Side-chain substitutions in a minibinder against dephospho-CoA kinase

The target was dephospho-CoA kinase from Mycoplasma.

Target sequence: MVYKMIIGIYGKIGSGKTYISNKFINFHPEFKIINADDVSKKMLENQEIKSKLFEIDNNIIRDDKVDKKYLRKTLFTNKKLKQQVDSLLWPLISKQIQKEIKNNPNTNYIIEAALLFELNLTNLDLIVKVKSSLLKSIFRVLKRDKTNIRDILRIRRSQNKSIKRKKPDLAISDFYQLEFYIQKNRLLE

Starting binder sequence: DDLDEELDDEFEEFLENMSDRQLETFFRLLFDLYDNGDDLDNAEPFFFDFSGSALEFIRRLLYNPEYRRAIRSRVRWARRVDEEEDDDDDDDDR

The two are predicted to dock like this:
Amino acid sequence: MVYKMIIGIYGKIGSGKTYISNKFINFHPEFKIINADDVSKKMLENQEIKSKLFEIDNNIIRDDKVDKKYLRKTLFTNKKLKQQVDSLLWPLISKQIQKEIKNNPNTNYIIEAALLFELNLTNLDLIVKVKSSLLKSIFRVLKRDKTNIRDILRIRRSQNKSIKRKKPDLAISDFYQLEFYIQKNRLLE
Amino acid sequence: DDLDEELDDEFEEFLENMSDRQLETFFRLLFDLYDNGDDLDNAEPFFFDFSGSALEFIRRLLYNPEYRRAIRSRVRWARRVDEEEDDDDDDDDR
Repeated sequence: MVYKMIIGIYGKIGSGKTYISNKFINFHPEFKIINADDVSKKMLENQEIKSKLFEIDNNIIRDDKVDKKYLRKTLFTNKKLKQQVDSLLWPLISKQIQKEIKNNPNTNYIIEAALLFELNLTNLDLIVKVKSSLLKSIFRVLKRDKTNIRDILRIRRSQNKSIKRKKPDLAISDFYQLEFYIQKNRLLE
Repeated sequence: DDLDEELDDEFEEFLENMSDRQLETFFRLLFDLYDNGDDLDNAEPFFFDFSGSALEFIRRLLYNPEYRRAIRSRVRWARRVDEEEDDDDDDDDR
């Protein structure tokens, strides 16, 4: 009897969780990745969801598309709007992820999400935190010149509210710590 | 480990209390100091912009040998960022 494994991987901005997830499936090709950000991006193309976002704030929708730049800026600066959007989207993202898992009962998954605990998943076999280096995140931004240090600090503070008091099964700084843990505990045999 | 996270939390709180100009100046100083051979003479003008617990934290970062070693290790690690590493786009909403 083959036992399905579902691993949640989370971490703050710049932690490298997608790199870890991609490297994991290279070593374990029977796993598929569900990236909550990708699920969210697809949902923002849905007309019913766009209509609900429009009811929250007309400016979120421009030319029948989500104005992602406006939405991002507004979520940083308007807590009430953030709460309304989060209350709409997180349950829908969670429902879509749970539907994929249910429809594929023999598939192993990596669930990758910065705010994994907002998904309220009850079927995770292993919860992995990818440790976040503040300096590495800032150096990446300064090297790329894409955003400023202030915005990184704002994102990390927001993420910290969701995850700081949560306890993972394992906290890692690199892929081989995860692989060692799995082998030592015979989790995929 | 837990000590590294406590240092990062204290460091992050320190940075959050800076103005945008102070942040830019501090990171330029940090890069110069740890990239170019630990010449602390460049740090003294920066100290005039701070006082109290913030100044004490800066002095711990720059003049305590154990903190200097820890920060140098983090600077080296941070500069080894692979091009394949994720930029975590889903964090844009948070």

All structures and binding effects here are computed predictions, and experiments might show something different.

The first design combined V81L, where the binder's fifth helix grazed target Arg140, with D89P, at a tail position lacking steady contact. It scored above the starting binder and became the reference, the design on which further substitutions were built. Neither new residue held a steady contact and the pose shifted, so the contacts did not explain the gain.

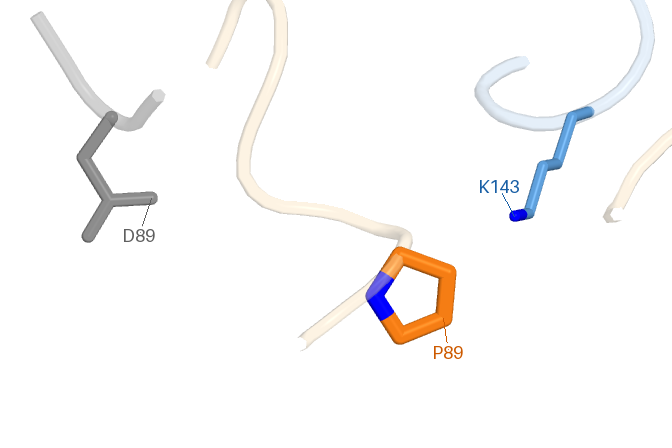
D89P near target Lys143, with the old binder laid onto the new pose (old side chain gray, new orange, target blue). Throughout, dashed lines are the polar contacts of just the one model drawn; the description keeps to bonds found in a majority of the models.

Next came M18Y, at a loop residue whose backbone hydrogen-bonded to target Arg150, and F48Y, where helix 3 rested against target Leu135. Predicted binding was weaker, and the reference stayed. In a shifted pose, Tyr18 kept the backbone bond but Tyr48 lost contact, perhaps because its hydroxyl suited the nonpolar site poorly.

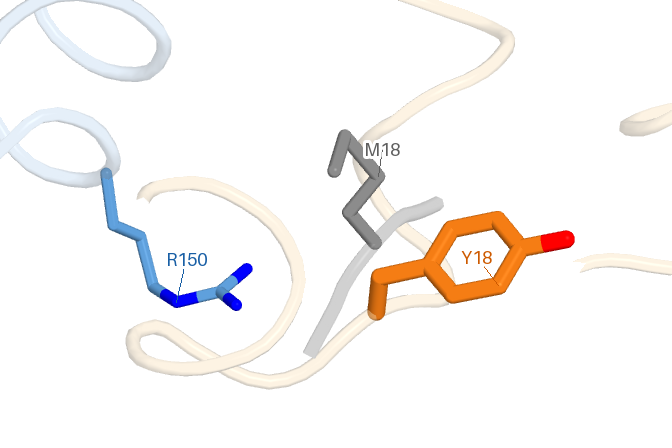
M18Y beside target Arg150.

F26W and F48M changed two neighbors of target Leu135: Phe26 in helix 2 brushed it, and Phe48 packed against it. The design scored below the reference. It could not be placed confidently on the target, leaving the cause unclear.

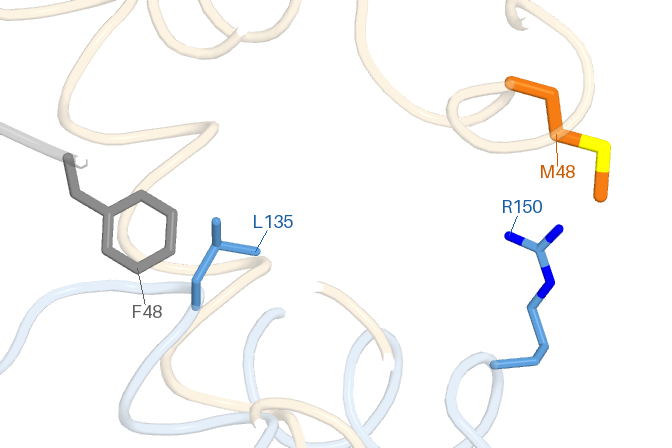
F48M laid onto the earlier pose, with target Leu135 and Arg150.

E5I in helix 1 and D38E in a loop replaced residues that formed salt bridges with target Lys129 and Lys143, respectively. The result was a predicted loss, with no reliable pose. Isoleucine cannot form a salt bridge, though the longer glutamate might also have contributed.

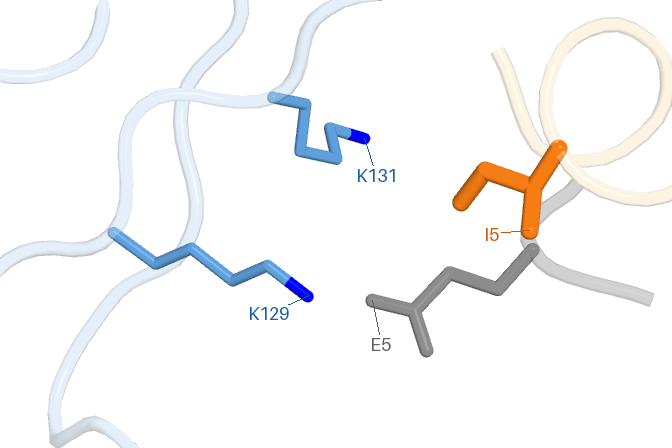
E5I with target Lys129 and Lys131.

In helix 2, F27N replaced a ring lying against target Leu135, Ile138, Phe139 and Ile149, while Y34L changed a residue with no lasting contact. This design was inferior by the score, and its placement was uncertain. A small, polar asparagine probably covered that hydrophobic patch poorly.

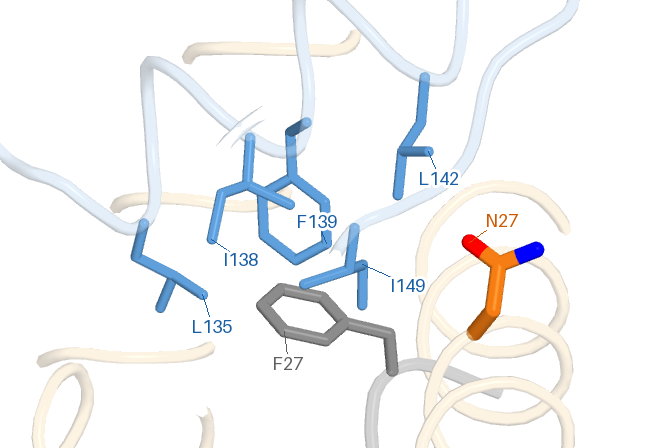
F27N with target Leu135, Ile138, Phe139, Leu142 and Ile149.

E12T replaced a helix 1 glutamate that bridged to target Arg156 and touched Leu134 and Leu153. Its partner, R94T, changed the terminal residue, which skimmed target Arg144 and Asp145. The pair was predicted to destabilize the complex. No dependable pose emerged, but losing the salt bridge was a plausible cause.

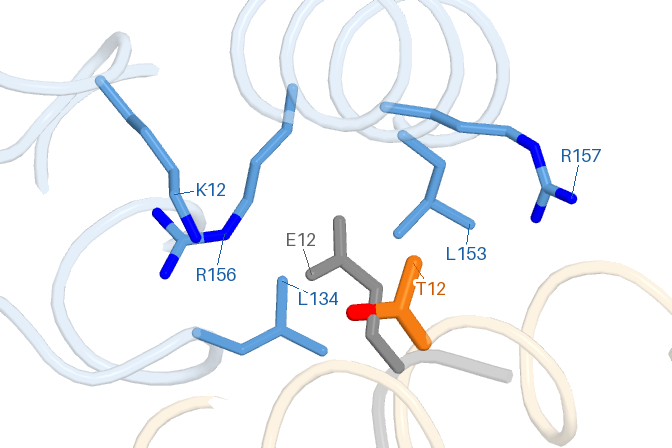
E12T with target Leu134, Leu153 and Arg156.

F11M altered a helix 1 contact with target Leu134 and Leu135, and D82M a helix 5 residue without a steady partner. Predicted binding was stronger, making this the reference. Met11 kept both leucine contacts, Met82 reached target Lys143, and binder Arg74 gained a hydrogen bond to target Ser133. Flexible methionine can lie along a lysine's hydrocarbon stem, which may have helped, although neither substitution was tested alone.

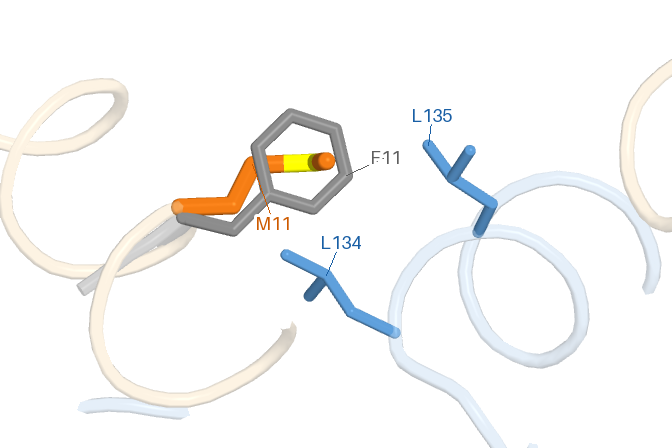
F11M against target Leu134 and Leu135.

D8L and E84Y followed. Asp8 in helix 1 touched target Ser133 and Leu134, hydrogen-bonding to the latter's backbone, while loop residue Glu84 bonded through its own backbone to target Lys143. The design scored far below the reference. The pose moved, Leu8 retained only packing with Leu134, and Tyr84 disengaged, suggesting that the lost hydrogen bonds had helped position the binder.

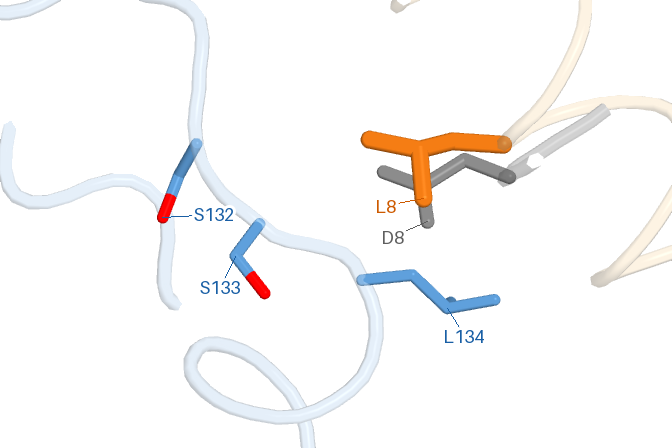
D8L with target Ser132, Ser133 and Leu134.

E12L revisited the glutamate contacting target Leu134 and Arg156, alongside S19T at a loop position grazing target Arg150. Predicted binding weakened. In an altered pose, Leu12 touched target Leu134, Leu153, Arg156 and Arg157, but this broader packing apparently could not replace the salt bridge.

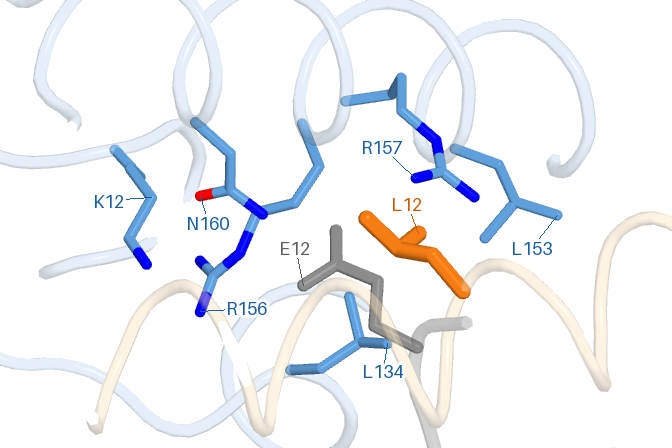
E12L with target Leu134, Leu153, Arg156 and Arg157.

E12P changed the same bridging glutamate, and D92N a tail residue whose backbone bonded to target Thr18. A large predicted loss followed, without a trustworthy pose. Proline removed the charge and may also have distorted helix 1, since it lacks a backbone amide hydrogen.

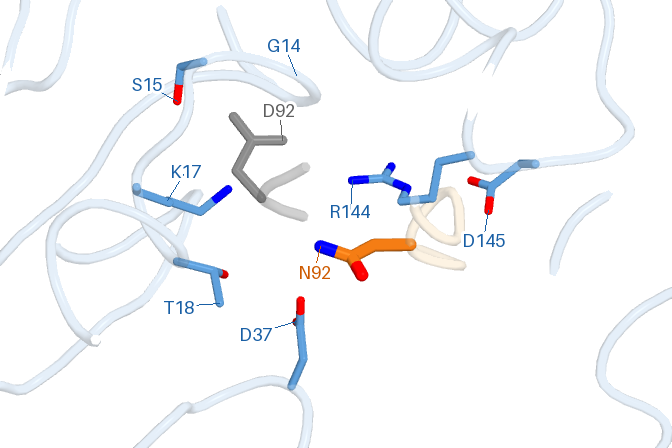
D92N laid onto the earlier pose, with target Lys17, Thr18 and Arg144.

M11F restored phenylalanine where methionine touched target Leu134 and Leu135, and I71A shortened a helix 5 residue at the edge of target Leu135. The design was far inferior by the score. Phe11 still reached both leucines, but the pose shifted and binder Arg74 left target Ser133. Either the rigid ring or a cavity left by alanine could have been responsible.

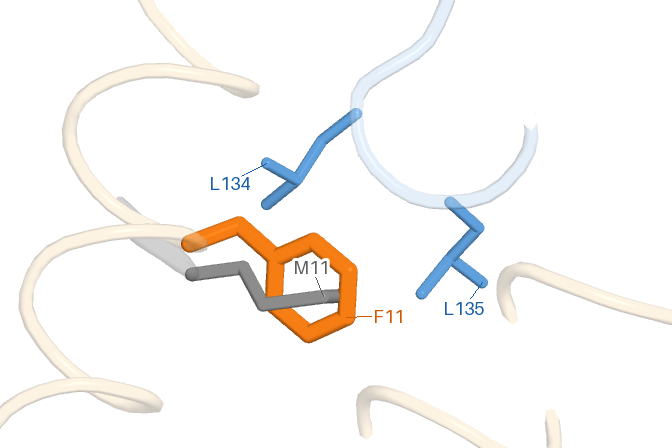
M11F against target Leu134 and Leu135.

E12Q neutralized the partner of target Arg156, while F27L removed the ring touching target Leu135, Phe139 and Ile149. Predicted binding was much weaker. Gln12 hydrogen-bonded to target Arg156 and the Leu153 backbone, and Leu27 only brushed Ile149. The design probably suffered from lost charge pairing, leucine's shorter reach, or both.

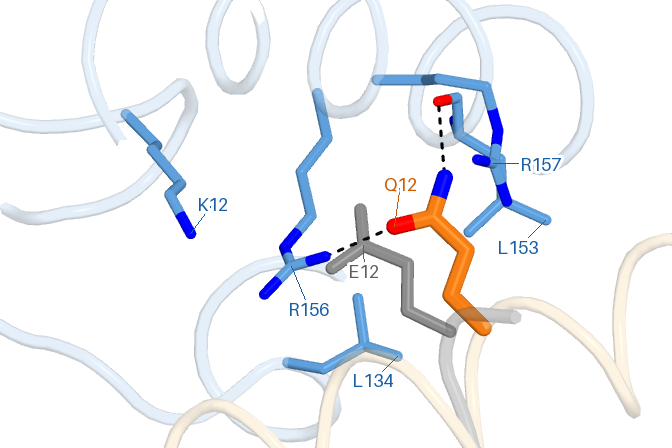
E12Q with target Leu134, Leu153 and Arg156.

E16K reversed a helix 1 charge resting against target Arg157, and E84L changed the residue whose backbone bonded to target Lys143. This scored below the reference. Leu84 preserved that bond, whereas Lys16 put a positive charge beside Arg157, making repulsion the likelier explanation.

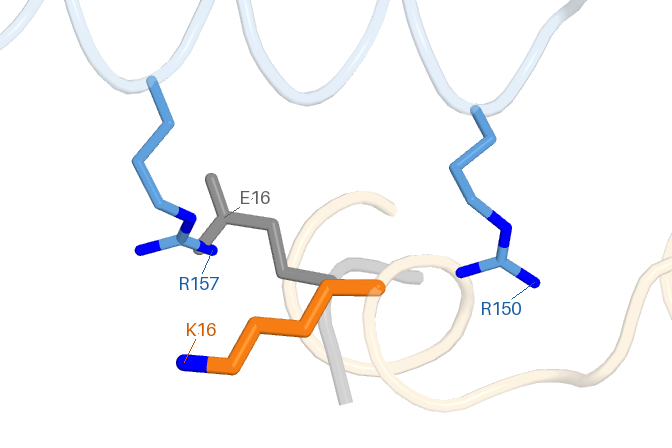
E16K with target Arg150 and Arg157.

I71L reshaped a marginal contact with target Leu135. With it, D93S replaced a tail aspartate that touched target Ile13, bonded to the Gly14 backbone and formed a salt bridge with Lys17. Together they were predicted to destabilize the complex greatly. Leu71 remained marginal and Ser93 held none of those contacts, pointing to the tail, although altered packing around position 71 could not be excluded.

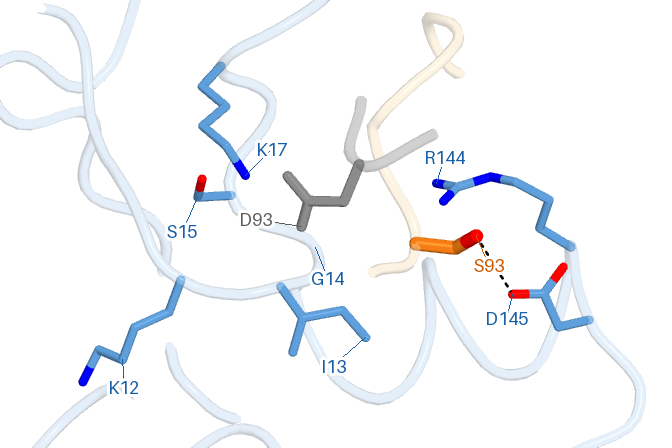
D93S with target Ile13, Gly14 and Lys17.

M18Q changed the loop residue bonded through its backbone to target Arg150, and M82D restored aspartate where methionine lay against target Lys143. The predicted loss was large. Gln18 kept its bond in a shifted pose, but Asp82 had no steady contact. This suggested that nonpolar reach mattered more than opposite charge at position 82, though Met18 may also have supported the fold.

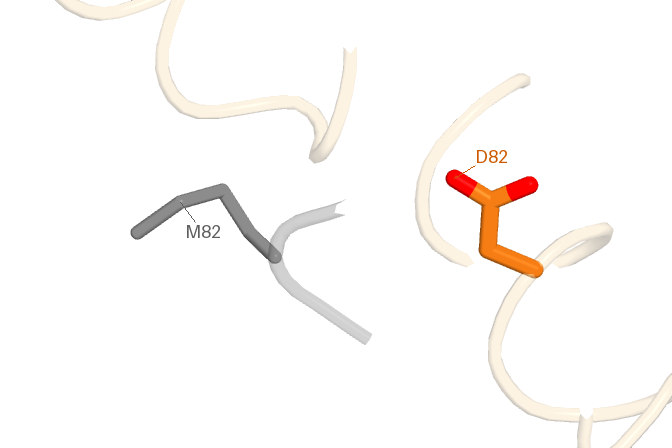
M82D, with the old binder laid onto the new pose and no target residue near enough to draw.

F27M replaced the ring on target Leu135, Phe139 and Ile149, while R74N shortened a helix 5 residue that bonded to target Ser133 and touched Leu135. The design was superior by the score and became the reference. Met27 retained Phe139 and Ile149. Asn74 kept the hydrogen bond and touched target Leu135 and Lys136, and binder Asp2 gained a salt bridge to that lysine. Removing a positive charge near Lys136 may have helped while methionine preserved enough hydrophobic coverage.

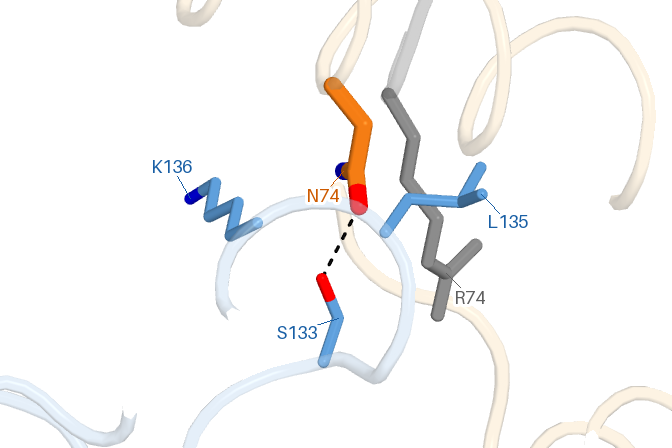
R74N with target Ser133, Leu135 and Lys136.

L15M changed a helix 1 residue loosely touching target Leu134, Ile138, Arg150 and Leu153, and D91L a tail residue grazing target Thr18 and Arg144. They brought a predicted gain and were carried forward. Both new residues made only glancing contacts, with Met15 adding target Ile149, and binder Glu16 regained target Arg157. These small changes offered no clear explanation.

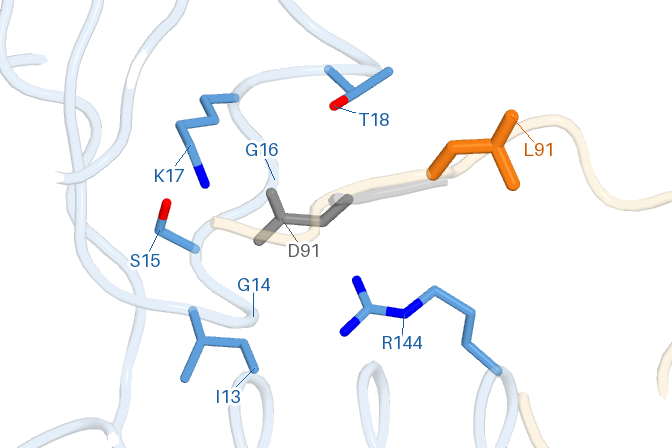
D91L with target Lys17, Thr18 and Arg144.

M11I and M27Q replaced two methionines, the first on target Leu134 and Leu135, the second on target Phe139 and Ile149. This design scored far below the reference. Ile11 lost Leu135 and Gln27 lost Phe139, suggesting that branching at one site, polarity at the other, or both fitted the hydrophobic surface poorly.

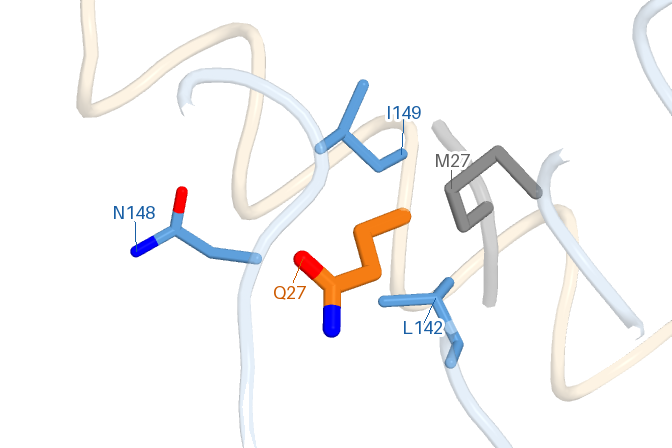
M27Q near target Leu142, Asn148 and Ile149, with the old binder laid onto the new pose.

The best design overall carried F11M, L15M, F27M, R74N, V81L, D82M, D89P and D91L. It scored far above the starting binder, with a confidently predicted interface.

Final binder sequence: DDLDEELDDEMEEFMENMSDRQLETFMRLLFDLYDNGDDLDNAEPFFFDFSGSALEFIRRLLYNPEYRRAIRSNVRWARRLMEEEDDDPDLDDR

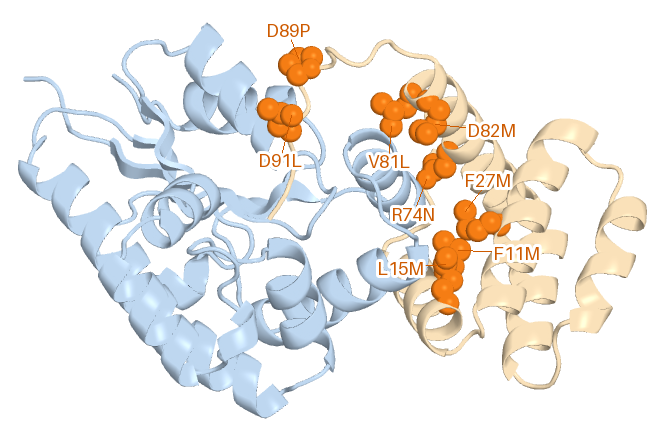
The final complex, with the target pale blue, the binder pale orange and substituted side chains as orange spheres.

The predictions favored long, nonpolar side chains over the target's hydrophobic patch. Binder Met11 covered target Leu134 and Leu135, binder Leu23 and Met27 met target Ile149, and binder Met27, Phe31, Ala78, Leu81 and Met82 gathered around target Phe139.

Around that patch, they favored acidic and hydrogen-bonding groups: Glu12 paired with target Lys12 and Arg156, Asp20 with target Arg150, and Asp2 with target Lys136, while Asp8 bonded to the target's Leu134 backbone and Asn74 to its Ser133.

The choices to avoid were an uncharged residue at binder position 12, a positive one at 16, a shorter or polar one at 27, and loss of the hydrogen bond at 8. Designs replacing binder Met18, Phe48, Ile71 or Asp93 also fared worse. Because substitutions always came in pairs, each of these preferences remained an inference.